# Mutating a nanobody against a YceI-like protein

The target is a lipid/polyisoprenoid-binding YceI-like domain-containing protein from Pseudomonadota, possibly a single domain of it. The site consists mostly of β-strands, with adjoining loops and a short helical stretch, and mixes hydrophobic side chains with many acidic ones.

Target sequence: MSPKLFLILATLTFLVSAQQQPSLGHLNKALLKNYSFVERSLDPTGLKIEESRGEILFNAAGFTVNISTPFKERYEVTQERVTILDIDLNQSRIINLEDVDSIFIKALLNGIDDQSPNYEVSLTQPNILTLRPIDNSSNIDFIFNKEILGAIRYKDNLQIEHSIELTEL

Starting nanobody (VHH): QVQLVESGGGLVQAGGSLRLSCAASGYTDSISYTGWYRQAPGKERELVAGIFIGSGSTYYADSVKGRFTISRDNAKNTVYLQMNSLKPEDTAVYYCAAKIAMFLGIDYWGQGTQVTVSS

Numbering is sequential along each chain, with no antibody scheme. All structures and binding outcomes here were computed, and none was measured. Each variant was built on and compared with the working design, the best up to that point. Mutated residues are always the nanobody's.

## Phe52→Lys and Asp107→Leu

Phe52 in CDR2 lay against the target's Ser41, Ile49, Glu50 and Ile160, and Asp107 in CDR3 against its Leu158. The variant was far less likely to bind, by the model, and was dropped. No reliable placement emerged, so there were no new contacts to interpret.

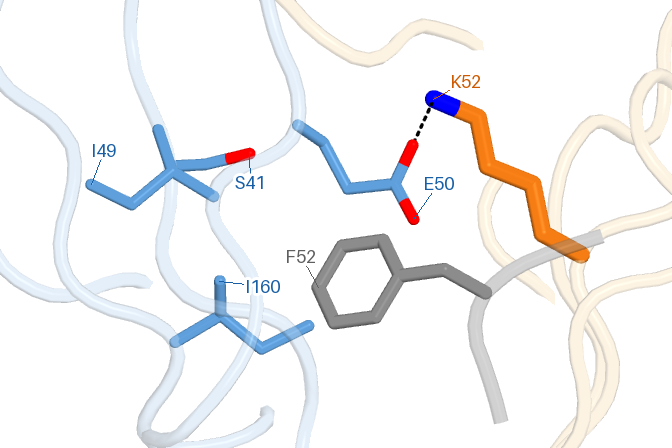
Phe52→Lys with target Ser41, Ile49, Glu50 and Ile160; close-ups show the old side chain in gray, the new one in orange and target residues in blue. Throughout, dashed lines are the polar contacts of just the one model drawn; the text goes by what most predictions agree on, which may be fewer bonds.

## Ser30→Leu and Gly54→Arg

Ser30 in CDR1 only grazed the target's Glu73, as Gly54 in CDR2 did its Glu50. This pair was predicted to bind more tightly and became the working design. Leu30 rested on target Ile84 and Arg93, while Arg54 met Phe71 and formed a salt bridge with Asp86. Nanobody Asp29 also gained a salt bridge to target Arg93. Both larger side chains plausibly used empty space, though their contributions cannot be separated.

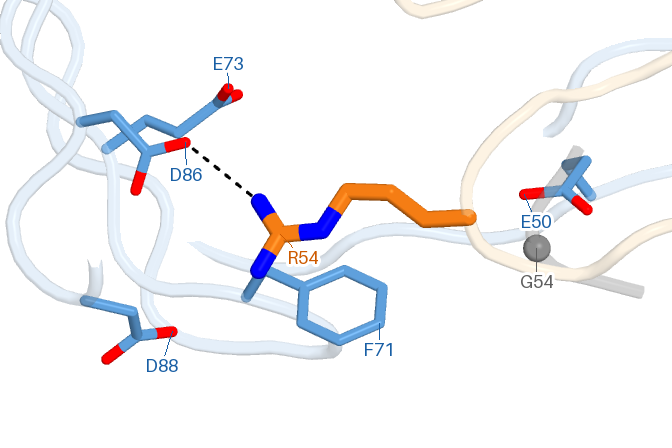
Gly54→Arg with target Glu50, Phe71, Glu73, Asp86 and Asp88.

## Phe103→Tyr

Phe103 in CDR3 sat among the target's Phe37, Glu39, Ile56, Val65, Tyr75 and Ile164, its backbone hydrogen-bonded to Tyr154. The mutation was expected to hurt and was discarded. Tyrosine shifted toward target Ser52 and Ile67, losing the hydrogen bond and much of the hydrophobic contact. The pocket probably had trouble accommodating the added hydroxyl.

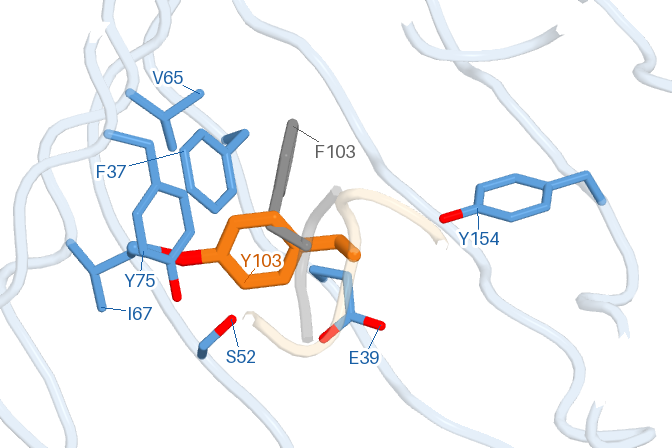
Phe103→Tyr with target Phe37, Glu39, Ser52, Val65, Ile67, Tyr75 and Tyr154.

## Gly105→Lys

Gly105 in CDR3 just brushed the target's Tyr154. With lysine, predicted binding was weaker, so glycine stayed. Lys105 contacted target Phe104 and Tyr154, but nanobody Phe103 lost its backbone hydrogen bond to Tyr154. A long side chain here may have pushed the loop out of position.

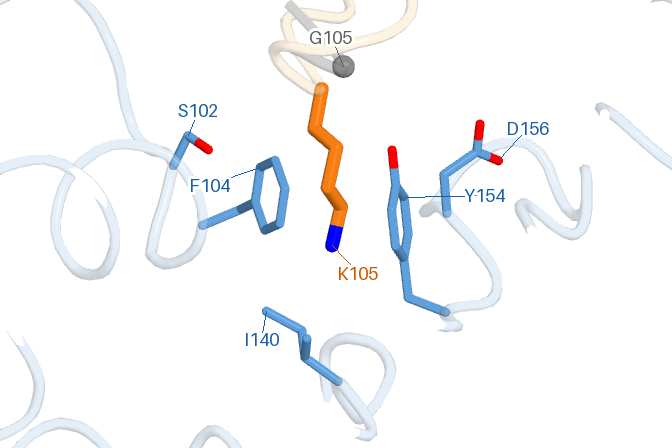
Gly105→Lys with target Ser102, Phe104, Ile140, Tyr154 and Asp156.

## Asp29→Leu and Ile106→Gln

Asp29 in CDR1 touched the target's Gln91 and paired with its Arg93. Ile106 in CDR3 nestled against target Val82, Val100 and Ile105. The variant was predicted to bind much more weakly and was dropped. Leu29 lost the salt bridge, and Gln106 left Val82 and Ile105, hydrogen-bonding to the backbone of target Asp101. Losing either the charge pair or the hydrophobic contact could have contributed.

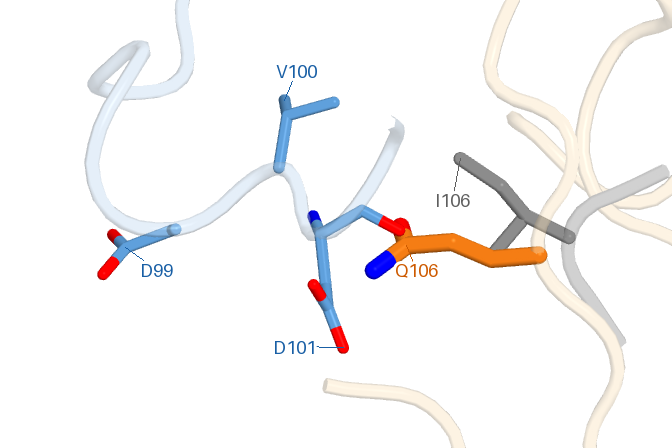
Ile106→Gln with target Asp99, Val100 and Asp101, the old binder laid onto the new pose.

## Phe52→Lys and Leu104→Trp

Phe52 now touched the target's Ile49 and Glu50, while Leu104 in CDR3 sat among its Phe63, Tyr75, Val77 and Ile105. By the model, binding became far less likely, and neither mutation was kept. The complex could not be placed with confidence. Lys52 was common to both such cases, which made it a suspect, but tryptophan may also have been too bulky.

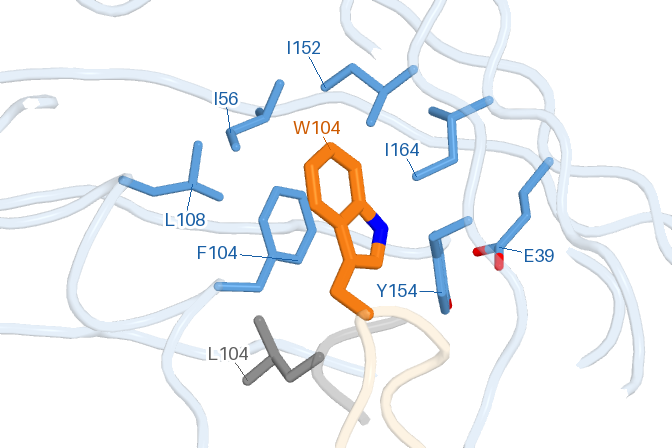
Leu104→Trp with target Glu39, Ile56, Phe104, Leu108, Ile152, Tyr154 and Ile164.

## Asp29→Phe and Ala97→Pro

Asp29 contacted the target's Gln91 and Arg93, and Ala97, at the base of CDR3, its Leu158. Predicted binding was about the same, so the working design stood. Phe29 lay against target Leu89 and Gln91, and Pro97 kept the Leu158 contact. The salt bridge to Arg93 seemed dispensable, unless new contacts offset its loss.

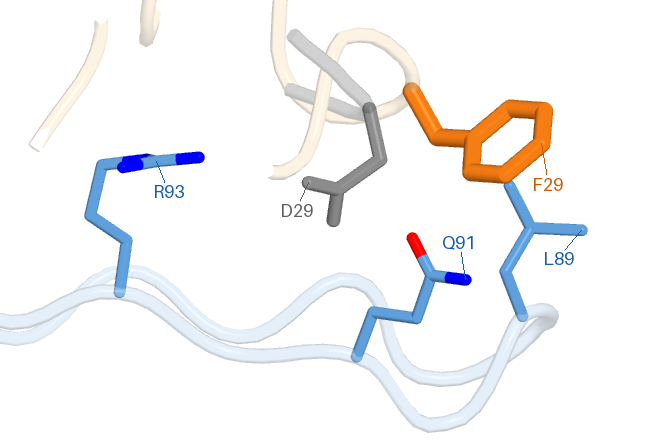
Asp29→Phe with target Leu89, Gln91 and Arg93.

## Leu104→Ser and Gly105→Ala

Leu104 occupied the pocket of target Phe63, Tyr75, Val77 and Ile105, with Gly105 close to target Tyr154. The pair was expected to hurt and was left behind. Ser104 moved away to hydrogen-bond with target His162, and Ala105 touched target Ile105. Nanobody Met102 shifted onto target Val65, Tyr75 and Val77, perhaps partly filling the vacated space.

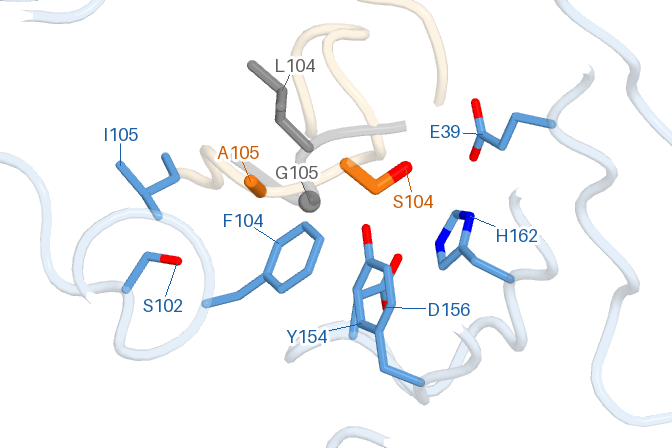
Leu104→Ser and Gly105→Ala with target Glu39, Ser102, Phe104, Ile105, Tyr154, Asp156 and His162, the old binder laid onto the new pose.

## Tyr59→Gln

Tyr59 in CDR2 leaned on the target's loop residues Asp43 and Pro44. Glutamine made no clear difference to predicted binding and was not adopted. It kept only the Asp43 contact, suggesting that the ring's contact with Pro44 was worth little.

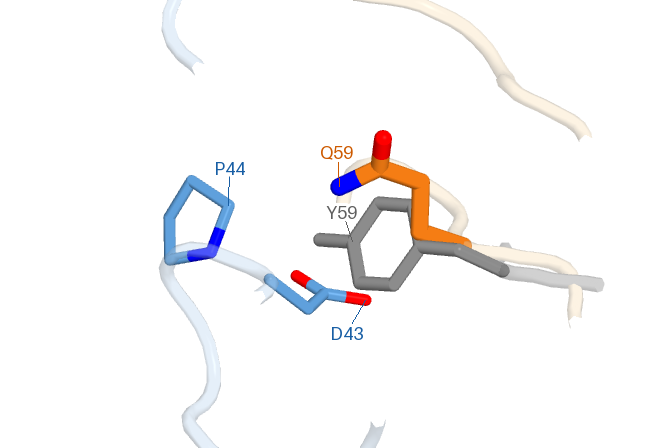
Tyr59→Gln with target Asp43 and Pro44.

## Tyr59→Leu

The same tyrosine, beside target Asp43 and Pro44, was changed to leucine. This variant was about as likely to bind, by the model, and tyrosine stayed. Leu59 left that loop and only skimmed target Ile49 and Ile160, so the position apparently contributed little.

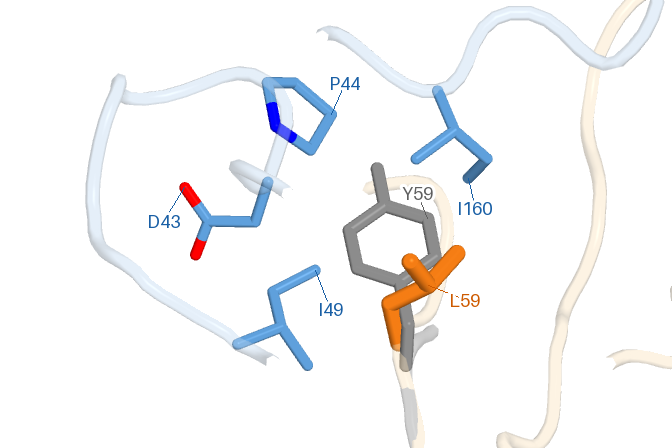
Tyr59→Leu with target Asp43, Pro44, Ile49 and Ile160.

## Lys99→Leu

Lys99 in CDR3 formed a salt bridge with the target's Asp156 and touched its Leu158. Leucine was predicted to bind more tightly and entered the working design. It lay against target Asp156, Leu158 and Ile160. New hydrogen bonds joined the backbones of nanobody Met102 and Gly105 to target His162 and Tyr154, respectively, and nanobody Asp107 to target Asn157. A nonpolar side chain probably suited this patch and let CDR3 settle, outweighing the loss of salt bridges here and between nanobody Arg54 and target Asp86.

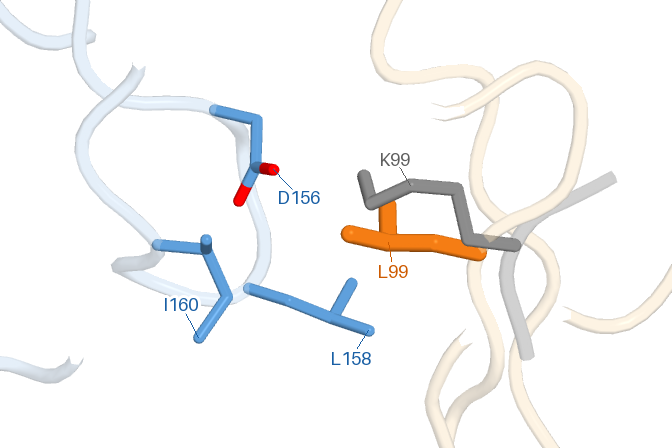
Lys99→Leu with target Asp156, Leu158 and Ile160.

## Asp29→Gln

Asp29 still formed its salt bridge with the target's Arg93. The mutation was expected neither to help nor to hurt, and was not kept. Gln29 hydrogen-bonded to target Gln91 instead. The charge again looked optional, pointing to Ile106→Gln as the likelier problem in the pair that included Asp29→Leu.

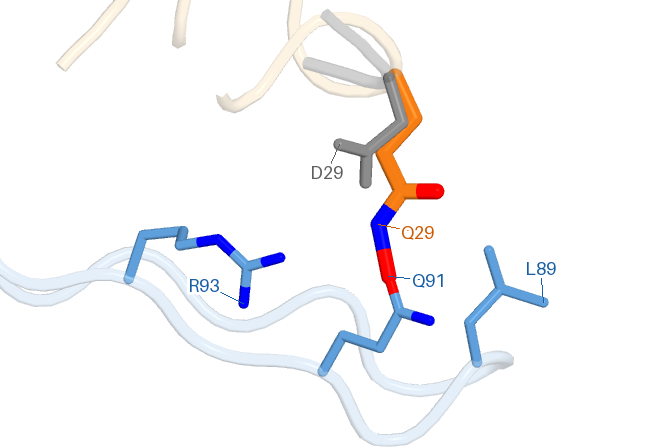
Asp29→Gln with target Leu89, Gln91 and Arg93.

## Tyr59→Lys

Tyr59 remained against the target's Asp43 and Pro44. With lysine, predicted binding was essentially unchanged, and the working design stayed as it was. Lys59 touched both residues but formed no salt bridge with Asp43, so the opposite charge apparently went unused.

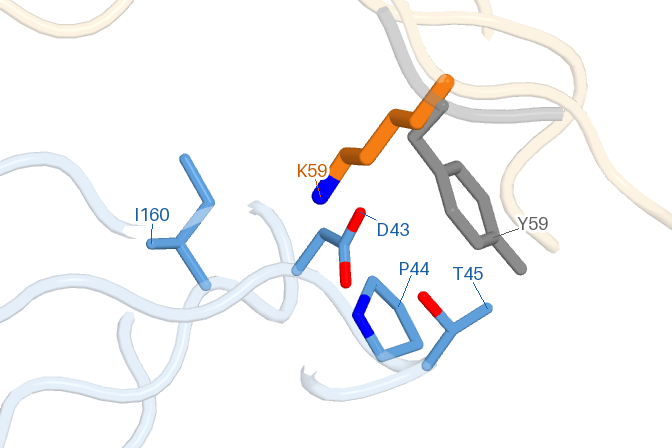
Tyr59→Lys with target Asp43, Pro44, Thr45 and Ile160.

## Ser55→Thr and Leu104→Ile

Ser55 in CDR2 hydrogen-bonded to the target's Glu50. Leu104 contacted target Phe63, Tyr75 and Ile105, with a backbone hydrogen bond to Tyr154. The model gave this variant similar odds of binding, and it was set aside. Both hydrogen bonds disappeared, but Thr55 still touched Glu50 and Ile104 kept the hydrophobic partners. The pocket seemed to accept another aliphatic residue of the same size.

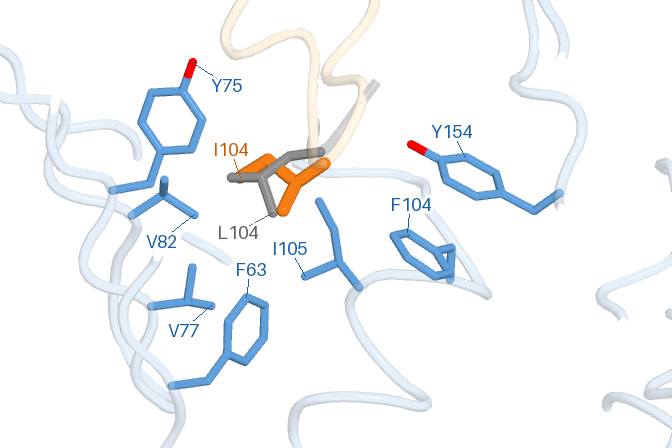
Leu104→Ile with target Phe63, Tyr75, Val77, Val82, Phe104, Ile105 and Tyr154.

## Ser57→Leu

Ser57 in CDR2 made only glancing contact with the target's Lys48 and Glu50. Leucine left predicted binding about where it was and was not carried forward. It scarcely reached target Ile49 and Glu50, so it probably buried little extra surface.

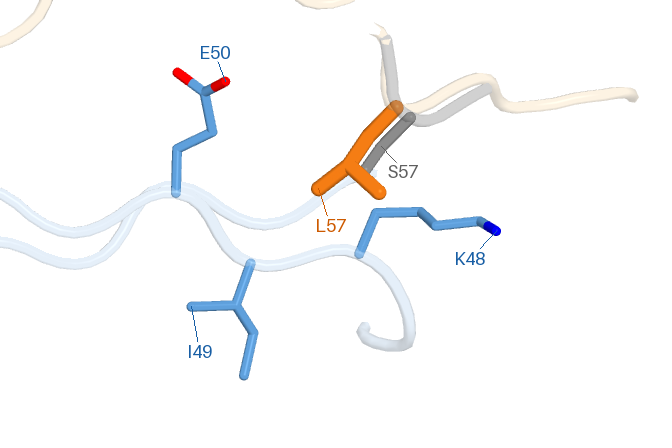
Ser57→Leu with target Lys48, Ile49 and Glu50.

## Tyr33→Val and Phe103→Leu

Tyr33 in CDR1 rested on the target's Leu158 and Ile160, and Phe103 filled the pocket around its Phe37, Val65 and Ile164. Together the mutations were expected to help, and both joined the working design. Val33 kept the same partners. Leu103 lost target Ile56 and Tyr75 but retained Phe37, Glu39, Val65, Ile164 and the backbone bond to Tyr154. Nanobody Tyr27 gained contact with target Ile95 and a hydrogen bond to the Ile94 backbone. Smaller side chains may have let the nanobody seat better, but neither was tested alone.

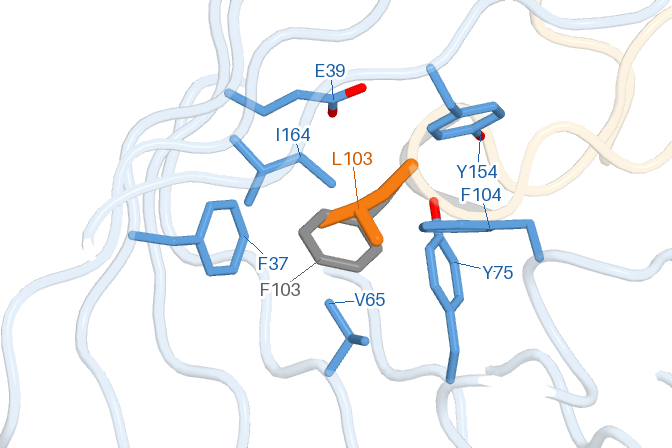
Phe103→Leu with target Phe37, Glu39, Val65, Tyr75, Phe104, Tyr154 and Ile164.

## Leu104→Ser

Leu104, held by the target's Phe63, Tyr75 and Ile105 and backbone-bonded to its Tyr154, was this time mutated alone. The variant was predicted to bind far more weakly, so leucine stayed. Ser104 made only faint contacts, and nanobody Met102 and Leu103 lost interactions with target His162 and Val65, respectively. Emptying the pocket probably loosened the whole loop tip.

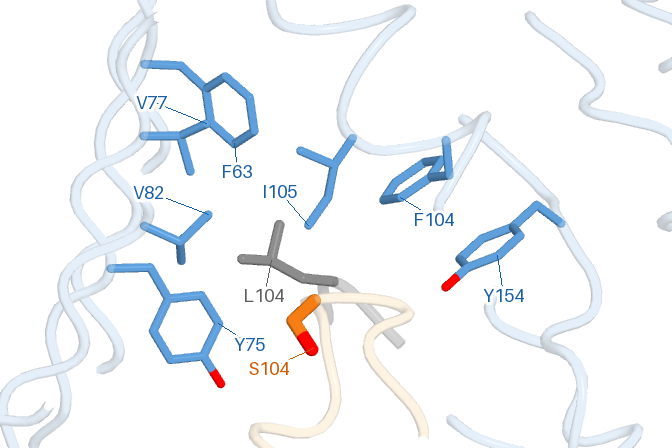
Leu104→Ser with target Phe63, Tyr75, Val77, Val82, Phe104, Ile105 and Tyr154.

## Phe52→Val and Gly105→Leu

Phe52 lay against the target's Asp43 and Glu50, and the Gly105 backbone hydrogen-bonded to its Tyr154. This pair was expected to hurt badly and was discarded. Val52 hardly reached the target, while Leu105 pressed against target Phe104, Tyr154 and Asp156 without the hydrogen bond. A gap at one position and crowding at the other could each have mattered.

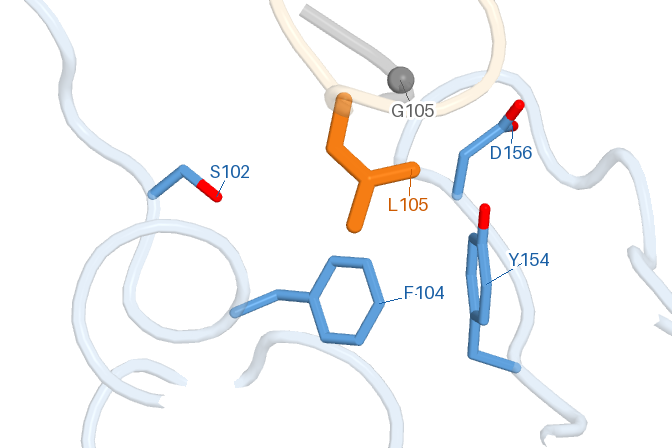
Gly105→Leu with target Ser102, Phe104, Tyr154 and Asp156.

## The final design

The best design carried Ser30→Leu, Tyr33→Val, Gly54→Arg, Lys99→Leu and Phe103→Leu. By the model, it was far more likely to bind than the starting nanobody, and its interface was predicted with confidence.

Final sequence: QVQLVESGGGLVQAGGSLRLSCAASGYTDLISVTGWYRQAPGKERELVAGIFIRSGSTYYADSVKGRFTISRDNAKNTVYLQMNSLKPEDTAVYYCAALIAMLLGIDYWGQGTQVTVSS

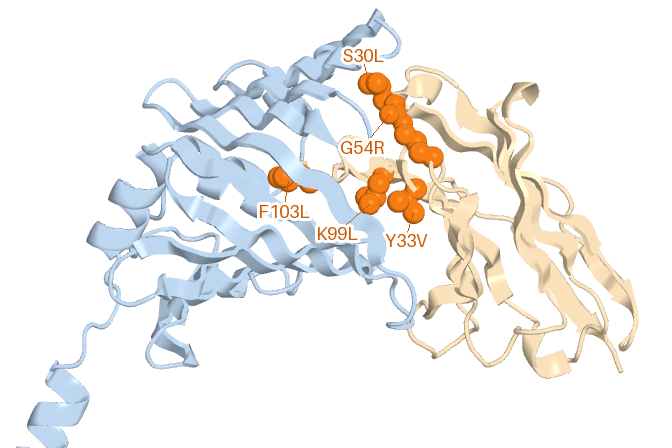
The whole final complex, with the target in pale blue, the binder in pale orange and side chains that differ from the start as orange spheres.

## What this target wants

The predictions favored a hydrophobic CDR3. Position 104 needed a leucine-sized side chain against the target's Phe63, Tyr75 and Ile105. Position 103 suited a nonpolar residue among target Phe37, Val65 and Ile164, and Ile106 appeared worth keeping. Glycine was favored at 105, where the backbone bonded to target Tyr154. At 99, beside target Leu158, leucine was preferred even over a salt-bridging lysine.

Outside CDR3, the predictions favored Leu30 near target Ile84 and Arg54 near target Glu73 and Asp86, as a pair, and Val33 together with Leu103. Every variant lacking Phe52 fared much worse, although each carried a second mutation. Positions 29, 57 and 59 looked tolerant.

The changes to avoid, by the model, were serine at 104, tyrosine at 103 and added bulk at 105, and probably also a polar residue at 106 or loss of the ring at 52.